Designing a minibinder against an Aeromonas solute-binding protein

The target is the solute-binding protein family 3/N-terminal domain-containing protein from Aeromonas.

Target sequence: MKISWLLAGSLFCHGLWAQELTLTTGEYPPYCSETLKYQGLIPHVVSEAFKSEGVSVKFQFLPWKRAFRLSEEGVVDGTVHWYESSERRKTHLYSDPILSETYVWFYLKSAPLEWRGYQDLADRKLAAVSGYTYNADFFAAIAQVPLQVQFVTRLRQSFDLLLSGRADLTLENIDVGYYSLRQFYPVSTVDLFATHSKPVMKVEGHLLISRKRANADELIKTFNRGLAKLKASGQLEKMLLESRSGLYEP

Starting binder sequence: SPEFDQDDPTPEDFMDILRAFVKNKNKEAAEWFLRAVIDNANEEVKKKLFDKLKADPEFAKALQELLSQ

Structure prediction before any mutation:
Amino acid sequence: MKISWLLAGSLFCHGLWAQELTLTTGEYPPYCSETLKYQGLIPHVVSEAFKSEGVSVKFQFLPWKRAFRLSEEGVVDGTVHWYESSERRKTHLYSDPILSETYVWFYLKSAPLEWRGYQDLADRKLAAVSGYTYNADFFAAIAQVPLQVQFVTRLRQSFDLLLSGRADLTLENIDVGYYSLRQFYPVSTVDLFATHSKPVMKVEGHLLISRKRANADELIKTFNRGLAKLKASGQLEKMLLESRSGLYEP
Amino acid sequence: SPEFDQDDPTPEDFMDILRAFVKNKNKEAAEWFLRAVIDNANEEVKKKLFDKLKADPEFAKALQELLSQ
């Protein structure tokens, strides 16, 4: 009965090769969106990194708090795309950084912004999106400056305030901001906006694997190898440029 | 981003931010910050922050007066 051993070994390799992870995520275009090609840049990068290591993945799009909770509870294998947090490290293993996100001041070309530091923002009106996460250092800095804040509940409304002159600046990730402007307005209106070349802040996003997974450490190492290959080959940079040029848009 | 959780800020760091907003009479920024904490900070941090507000009733009154104008 010598044939059964080779078939059993083949079945084990085939089962491992056919392994599929379920990851949660949320809407954050152009990075993560169920309606974009490949579900956005980040699910595409994660899928390619795992695929290069023989692992397939699928994504479940949920409100961000629920997406995290399902991963925390071990209902799914992990979640993407998350910033550094000591609290989240208690329940998850973090990958190497996938992408550096750059937050910039958006403003109108007709009202140029000086930005060498927060003191240049005195007497300005900031449009802020309620429910967005900003770090404590950002809040500490704006608290020292006589800066007016106008709340909105949606990103489009922050740009509408700039266009109407009710606000002078808004903080947004440069990719998210320009993607959103292209969705909301004609090209002639998008062209009225500028961003300052000095970043306000940079943050890195990660894949998180639930500590409730027995092989969580192995999955993180597997992903990091795949990610490193995408970075070293220039494929990650190419994918980023394609997303920025609108090639992920239907 | 979906989470307020900023790397290792303490409840005292949040109190210092609130004190600065009150000092500068920045009602809307203080409201914005408090909403961000309520919506996004973990429950242990929120509890400790509210305990610090209870422990400083003069500041809590100044904050409430700012928010009510």

All structures and binding effects described here are computed, and confirming them would take experiments.

With the starting design as the baseline, what does W32Q in the binder's second helix do?

Prediction: The swap is expected to hurt and is not kept. Neither design settles into a reliable pose, so contacts cannot explain the result. Glutamine may simply offer too little nonpolar surface in place of tryptophan.

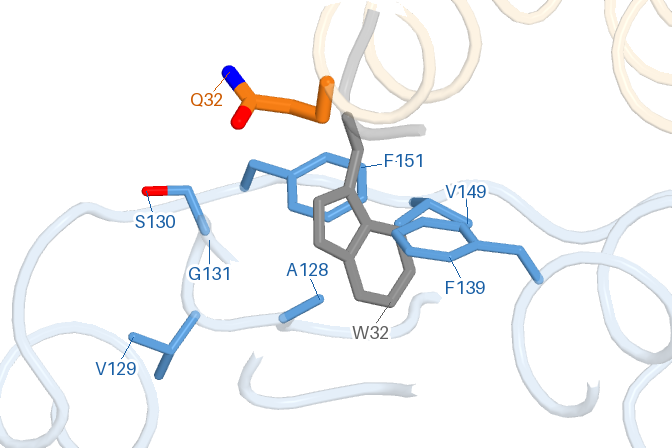
W32Q near target V129, F139 and F151, with the old side chain gray, the new one orange and target residues blue. In every panel, a dashed line is a polar contact in that particular model; the text follows the consensus of the predictions, so the two can differ.

How does E28Q, earlier in the same helix, compare with the baseline?

Prediction: Predicted binding is essentially unchanged, and E28 stays. The swap removes a negative charge while preserving size, and the binder's placement remains uncertain.

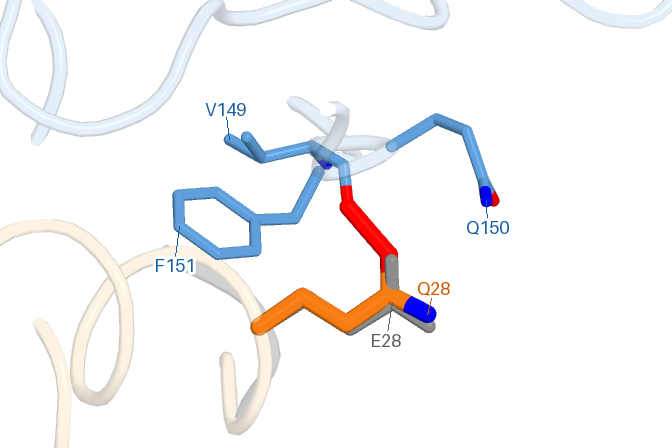
E28Q beside target V149, Q150 and F151.

What about A29L, one position along?

Prediction: Predicted binding is improved, and this mutant becomes the baseline. The binder now has a well-defined pose, with L29 resting against target I142 and V149. Leucine probably reaches a hydrophobic patch that alanine's methyl group is too short to cover.

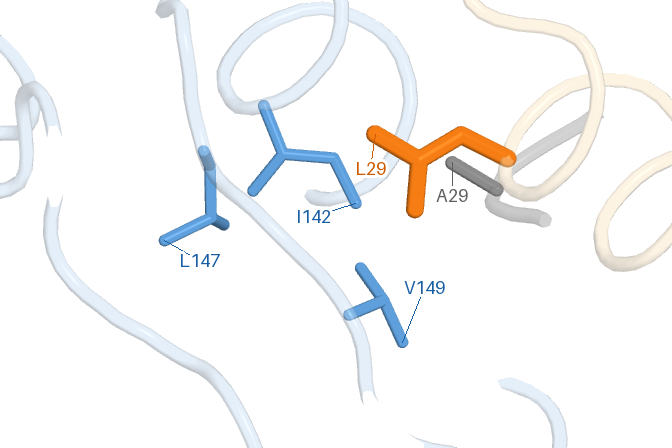
A29L with target I142, L147 and V149.

What happens with I17W/N26V/N40Q, which alters the first helix, the connecting loop and the second helix?

Prediction: Together these swaps are expected to hurt badly, and none is kept. In the baseline, binder I17 lies against target A136, F139 and A140, binder N26 grazes target L147, and binder N40 meets target T133. The mutant has no dependable pose. Tryptophan may be too bulky for position 17, but its effect cannot be separated from the others.

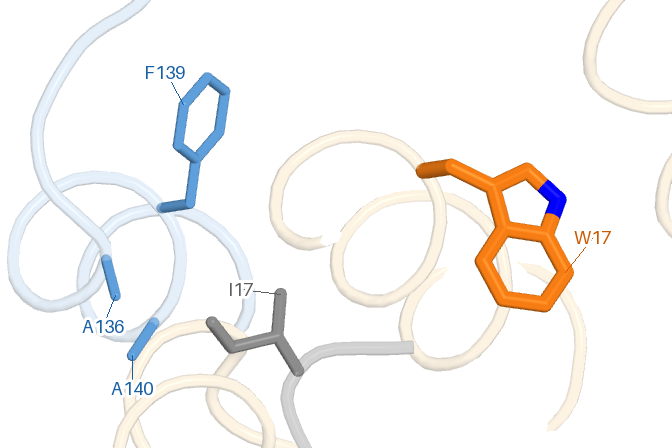
I17W, with the mutant laid onto the earlier pose, near target A136, F139 and A140.

How does F21W in the first helix fare?

Prediction: Predicted binding is greatly reduced, so F21 stays. The phenylalanine contacts target F139 and A143, whereas with tryptophan the binder can no longer be placed reliably. Both side chains are aromatic, which suggests that the larger ring system fits poorly here.

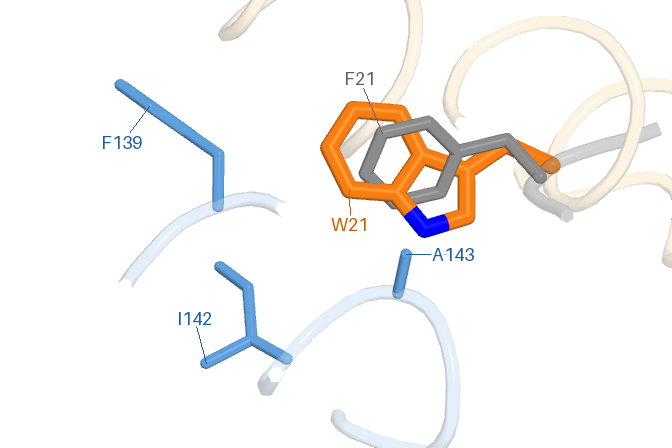
F21W beside target F139, I142 and A143.

What is the effect of D7N in the binder's N-terminal loop?

Prediction: This swap is expected to help, and it joins A29L in the baseline. Binder D7 sits against target E87, while N7 forms a hydrogen bond with target D137. A neutral amide plausibly suits these acidic surroundings better than another negative charge. The gain comes even though binder F4 loses contact with target Y83 and V203.

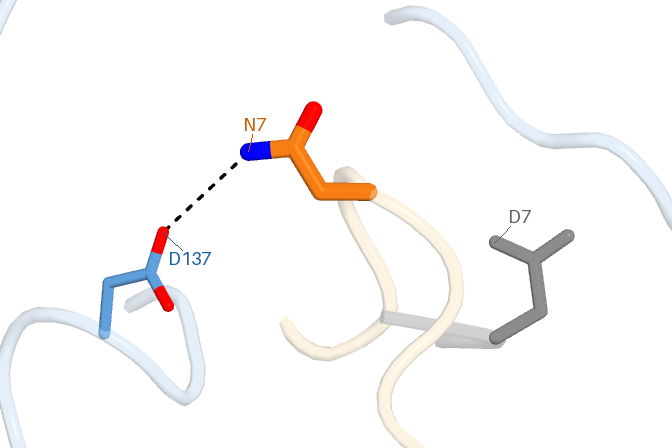
D7N and target D137, with the old binder laid onto the new pose.

What follows from D8E, which lengthens the neighboring side chain?

Prediction: Predicted binding is sharply reduced, and D8 is retained. Both aspartate and glutamate hydrogen-bond to target S86, so the contacts do not account for the drop. Keeping that bond with an extra methylene might strain the loop.

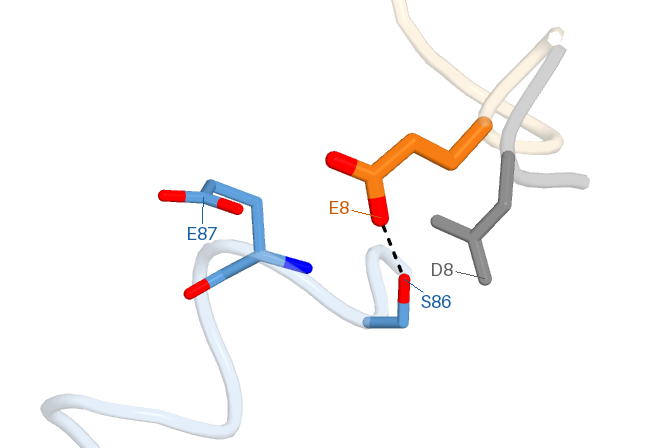
D8E next to target S86 and E87.

How does E3V, near the binder's N terminus, perform?

Prediction: Predicted binding is improved, making this mutant the baseline. Binder E3 touches target Y83 and forms a salt bridge with target R88. Valine gives up the salt bridge but nestles among target Y83, Y103 and Y134, while binder Q6 gains a hydrogen bond to the backbone of target K202. Nonpolar contact with the tyrosine rings may outweigh the lost charge pair.

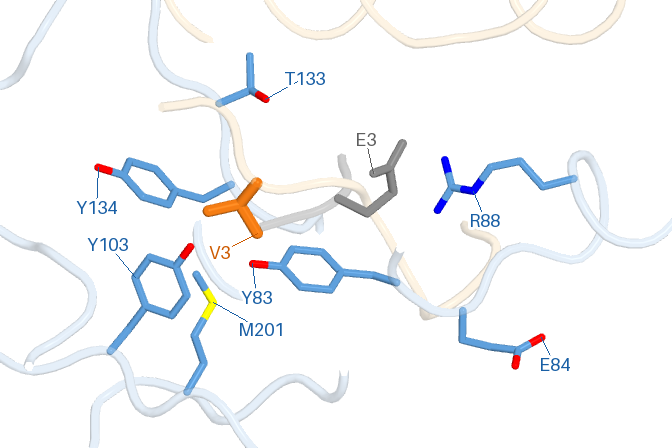
E3V among target Y83, R88, Y103 and Y134.

What does V3E/P9I/D13R do, restoring glutamate while changing another loop position and the first helix?

Prediction: The combination is expected to help greatly, and all three swaps enter the baseline. Where binder D13 has no lasting contact, R13 forms a salt bridge with target D137. Binder E3 now lies against target Y28 and Y83 and hydrogen-bonds through its backbone to target R88. Binder I9 only brushes target A136, which P9 contacts more fully.

Elsewhere, binder P2 gains contact with target W64, and binder F4 takes over target Y103 and Y134 from the valine. Binder Q6 lets go of target K202 and V203, and binder D8 loses its packing against target S86. The new charge pair is an appealing explanation, but no mutant tests it alone.

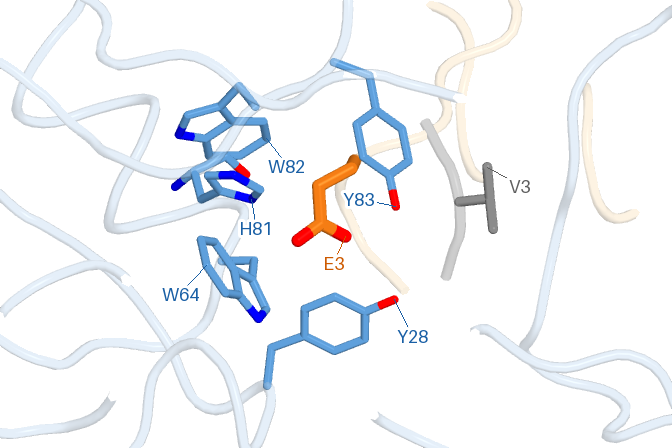
V3E near target Y28, W64 and Y83, with the old binder laid onto the new pose.

How does P2M/I17V/A36M, spread over the N-terminal loop and both helices, compare?

Prediction: Predicted binding is reduced, and the baseline stands. Binder M2 trades proline's contact with target W64 for a broad patch including Y83, Y103, Y134 and M201, plus backbone hydrogen bonding to T133. Binder V17 keeps isoleucine's partners, target F139 and A140, and binder M36 extends beyond target F139 to T133 and Y134. However, binder Q6, W32 and N42 lose hydrogen bonds to target T133, Y132 and E87, respectively. The added packing may come at the expense of better interactions, though no single swap can be blamed.

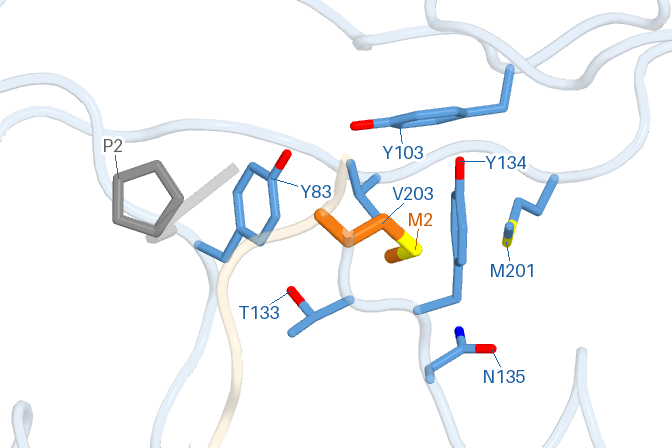
P2M near target Y83, Y103, T133 and Y134, with the old binder laid onto the new pose.

What happens when D5N replaces a loop acid with its amide?

Prediction: It is expected to hurt severely, so D5 remains. The aspartate hydrogen-bonds to target S85 and forms a salt bridge with target R88, while asparagine only skims those residues and Y83. Unlike position 7, this position has a positive partner, which likely explains why the same swap has the opposite effect.

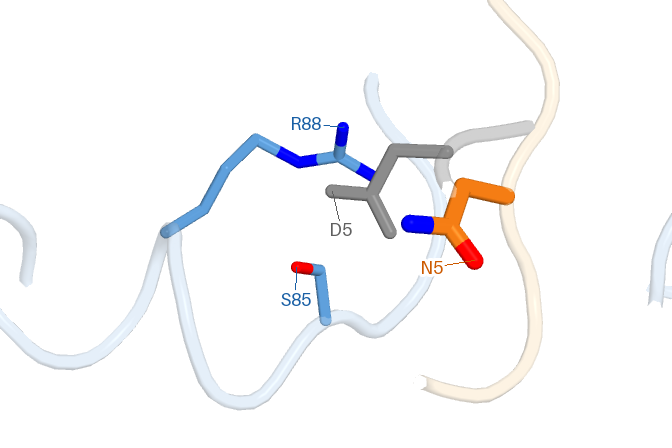
D5N with target S85 and R88.

What does A36Y do in the second helix?

Prediction: Predicted binding is reduced, and alanine is kept. Binder A36 touches target F139, and tyrosine adds contacts with target T133 and Y134, including a hydrogen bond to the latter's backbone. Binder S1 gains contacts too, but binder P2 parts from target W64, binder F4 leaves target Y83, and binder E3 loses its backbone bond to target R88. A large side chain here seems to disturb the N-terminal loop.

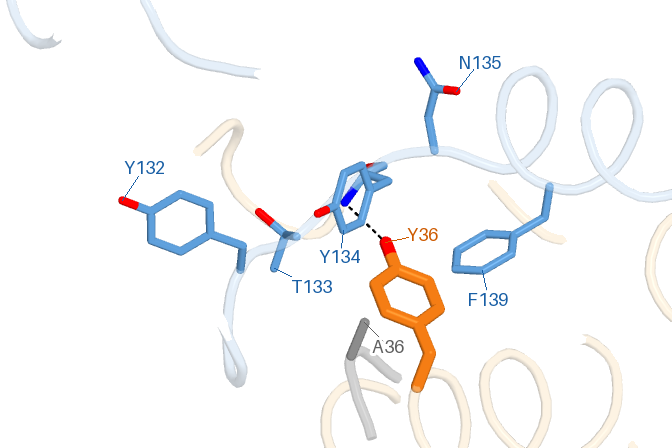
A36Y beside target T133, Y134 and F139.

How does D8G in the N-terminal loop fare?

Prediction: The swap is expected to hurt and is set aside. Glycine loses aspartate's hydrogen bond to target S86 and makes no persistent contact. Binder P2 and Q6 also lose their links to target W64 and T133, perhaps because the loop loosens. Since D8E keeps the S86 bond yet fares worse, the geometry of aspartate probably matters beyond the bond itself.

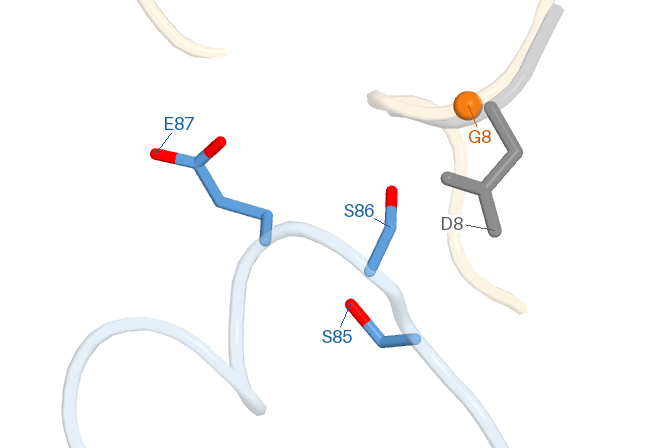
D8G near target S85, S86 and E87.

What is the effect of E3L/I9S/F33D, with two swaps in the loop and one in the second helix?

Prediction: Predicted binding is greatly reduced, and the baseline holds. The mutant lacks a reliable pose, whereas baseline E3 engages target Y28, Y83 and R88, baseline I9 grazes target A136, and baseline F33 rests on target F139. Putting a charge against that nonpolar ring is a likely cost, although the loop swaps may contribute.

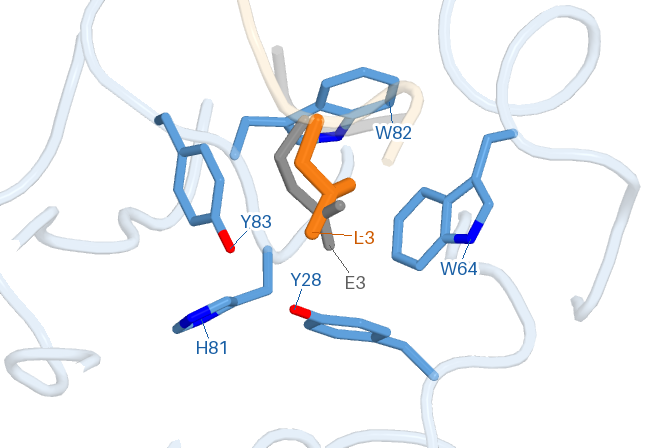
E3L with target Y28, W64 and Y83.

What about Q6L/W32F/D39E, with one swap in the loop and two in the second helix?

Prediction: Predicted binding is about the same, so the swaps are not adopted. Binder L6 exchanges glutamine's hydrogen bonds to target T133 and Y134 for packing against N135 and A136. Binder F32 retains target Y134, F139 and F151, but loses several of tryptophan's nonpolar contacts and its bond to the backbone of target Y132. Binder E39 scarcely reaches target K65, to which the D39 backbone hydrogen-bonds. New bonds from binder R35 to the backbones of target S130 and Y132 may help offset these losses.

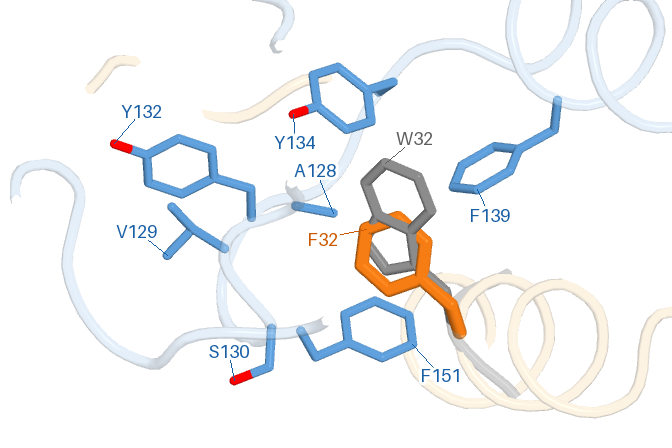
W32F among target Y132, Y134, F139 and F151.

How does D5E/I9L/L29F, in the loop and second helix, perform?

Prediction: These swaps are expected to hurt substantially, and none is carried forward. Binder E5 loses aspartate's bonds to target S85 and R88 and makes only glancing contacts, while binder F4 leaves target Y83 and Y103. Binder L9, like isoleucine, just brushes target A136. Binder F29 keeps target I142, L147 and V149 and adds Q148. Losing the D5 interactions is a plausible cause, given D5N, but the larger residue at position 29 could also matter.

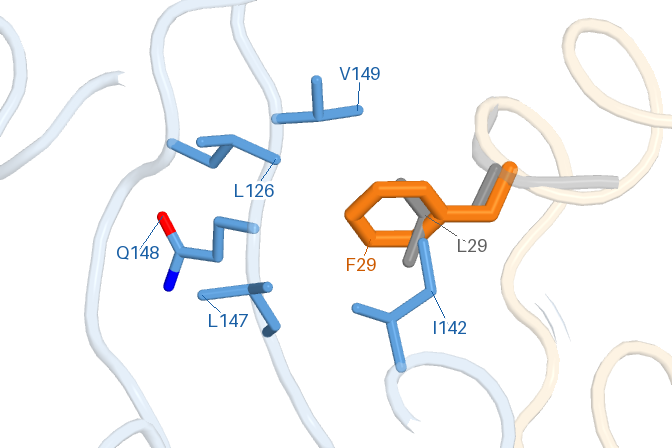
L29F beside target I142, L147, Q148 and V149.

What does L29W do on its own?

Prediction: Predicted binding is strongly reduced, so L29 stays. Tryptophan keeps leucine's partners, adds target L126 and F138, and hydrogen-bonds to the backbone of target L147. Meanwhile, binder W32 gains packing against target Y132 but loses L126, F138 and I142. The two tryptophans appear to compete for the same hydrophobic surface.

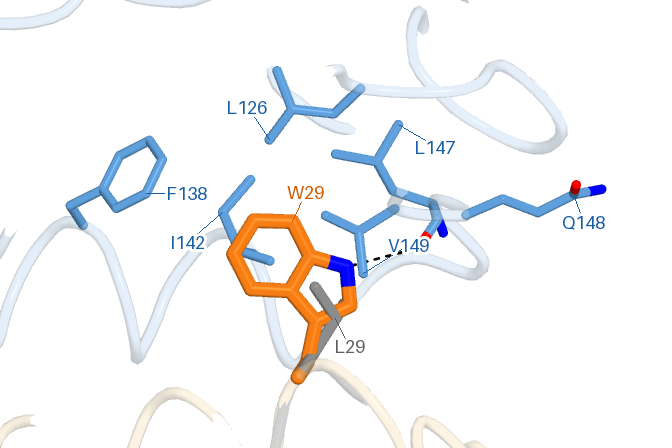
L29W with target L126, F138, I142 and L147.

The best design overall carries D7N/P9I/D13R/A29L. Its predicted binding is greatly improved over the start, and its interface is modelled with confidence.

Final binder sequence: SPEFDQNDITPERFMDILRAFVKNKNKELAEWFLRAVIDNANEEVKKKLFDKLKADPEFAKALQELLSQ

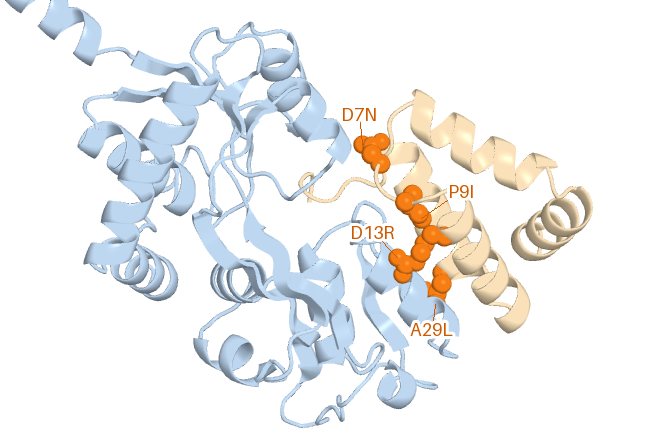
The whole final complex, with the target pale blue, the binder pale orange and side chains that differ from the start as orange spheres.

The predictions favor a nonpolar helical face, built from binder I17, F21, L29, W32, F33 and A36, covering the target around F139, I142 and V149. Among the residues tried, they prefer leucine at position 29, phenylalanine at 21 and a small alanine at 36. Position 32 appears to suit an aromatic ring, with tryptophan making broad contact and phenylalanine tolerated in one combination.

They also favor an N-terminal loop that sets binder F4 among target Y83, Y103 and Y134, with aspartate at position 5 for target S85 and R88 and at position 8 for target S86. Near the acidic target residues E87 and D137, the best design has a neutral amide at position 7 and arginine at 13, the latter supported only as part of a combination. The changes to avoid are replacing either of those aspartates, putting tryptophan at 21 or 29, enlarging position 36 and, probably, adding charge to the nonpolar face. Extra contacts at one position are not expected to help if they displace important ones elsewhere.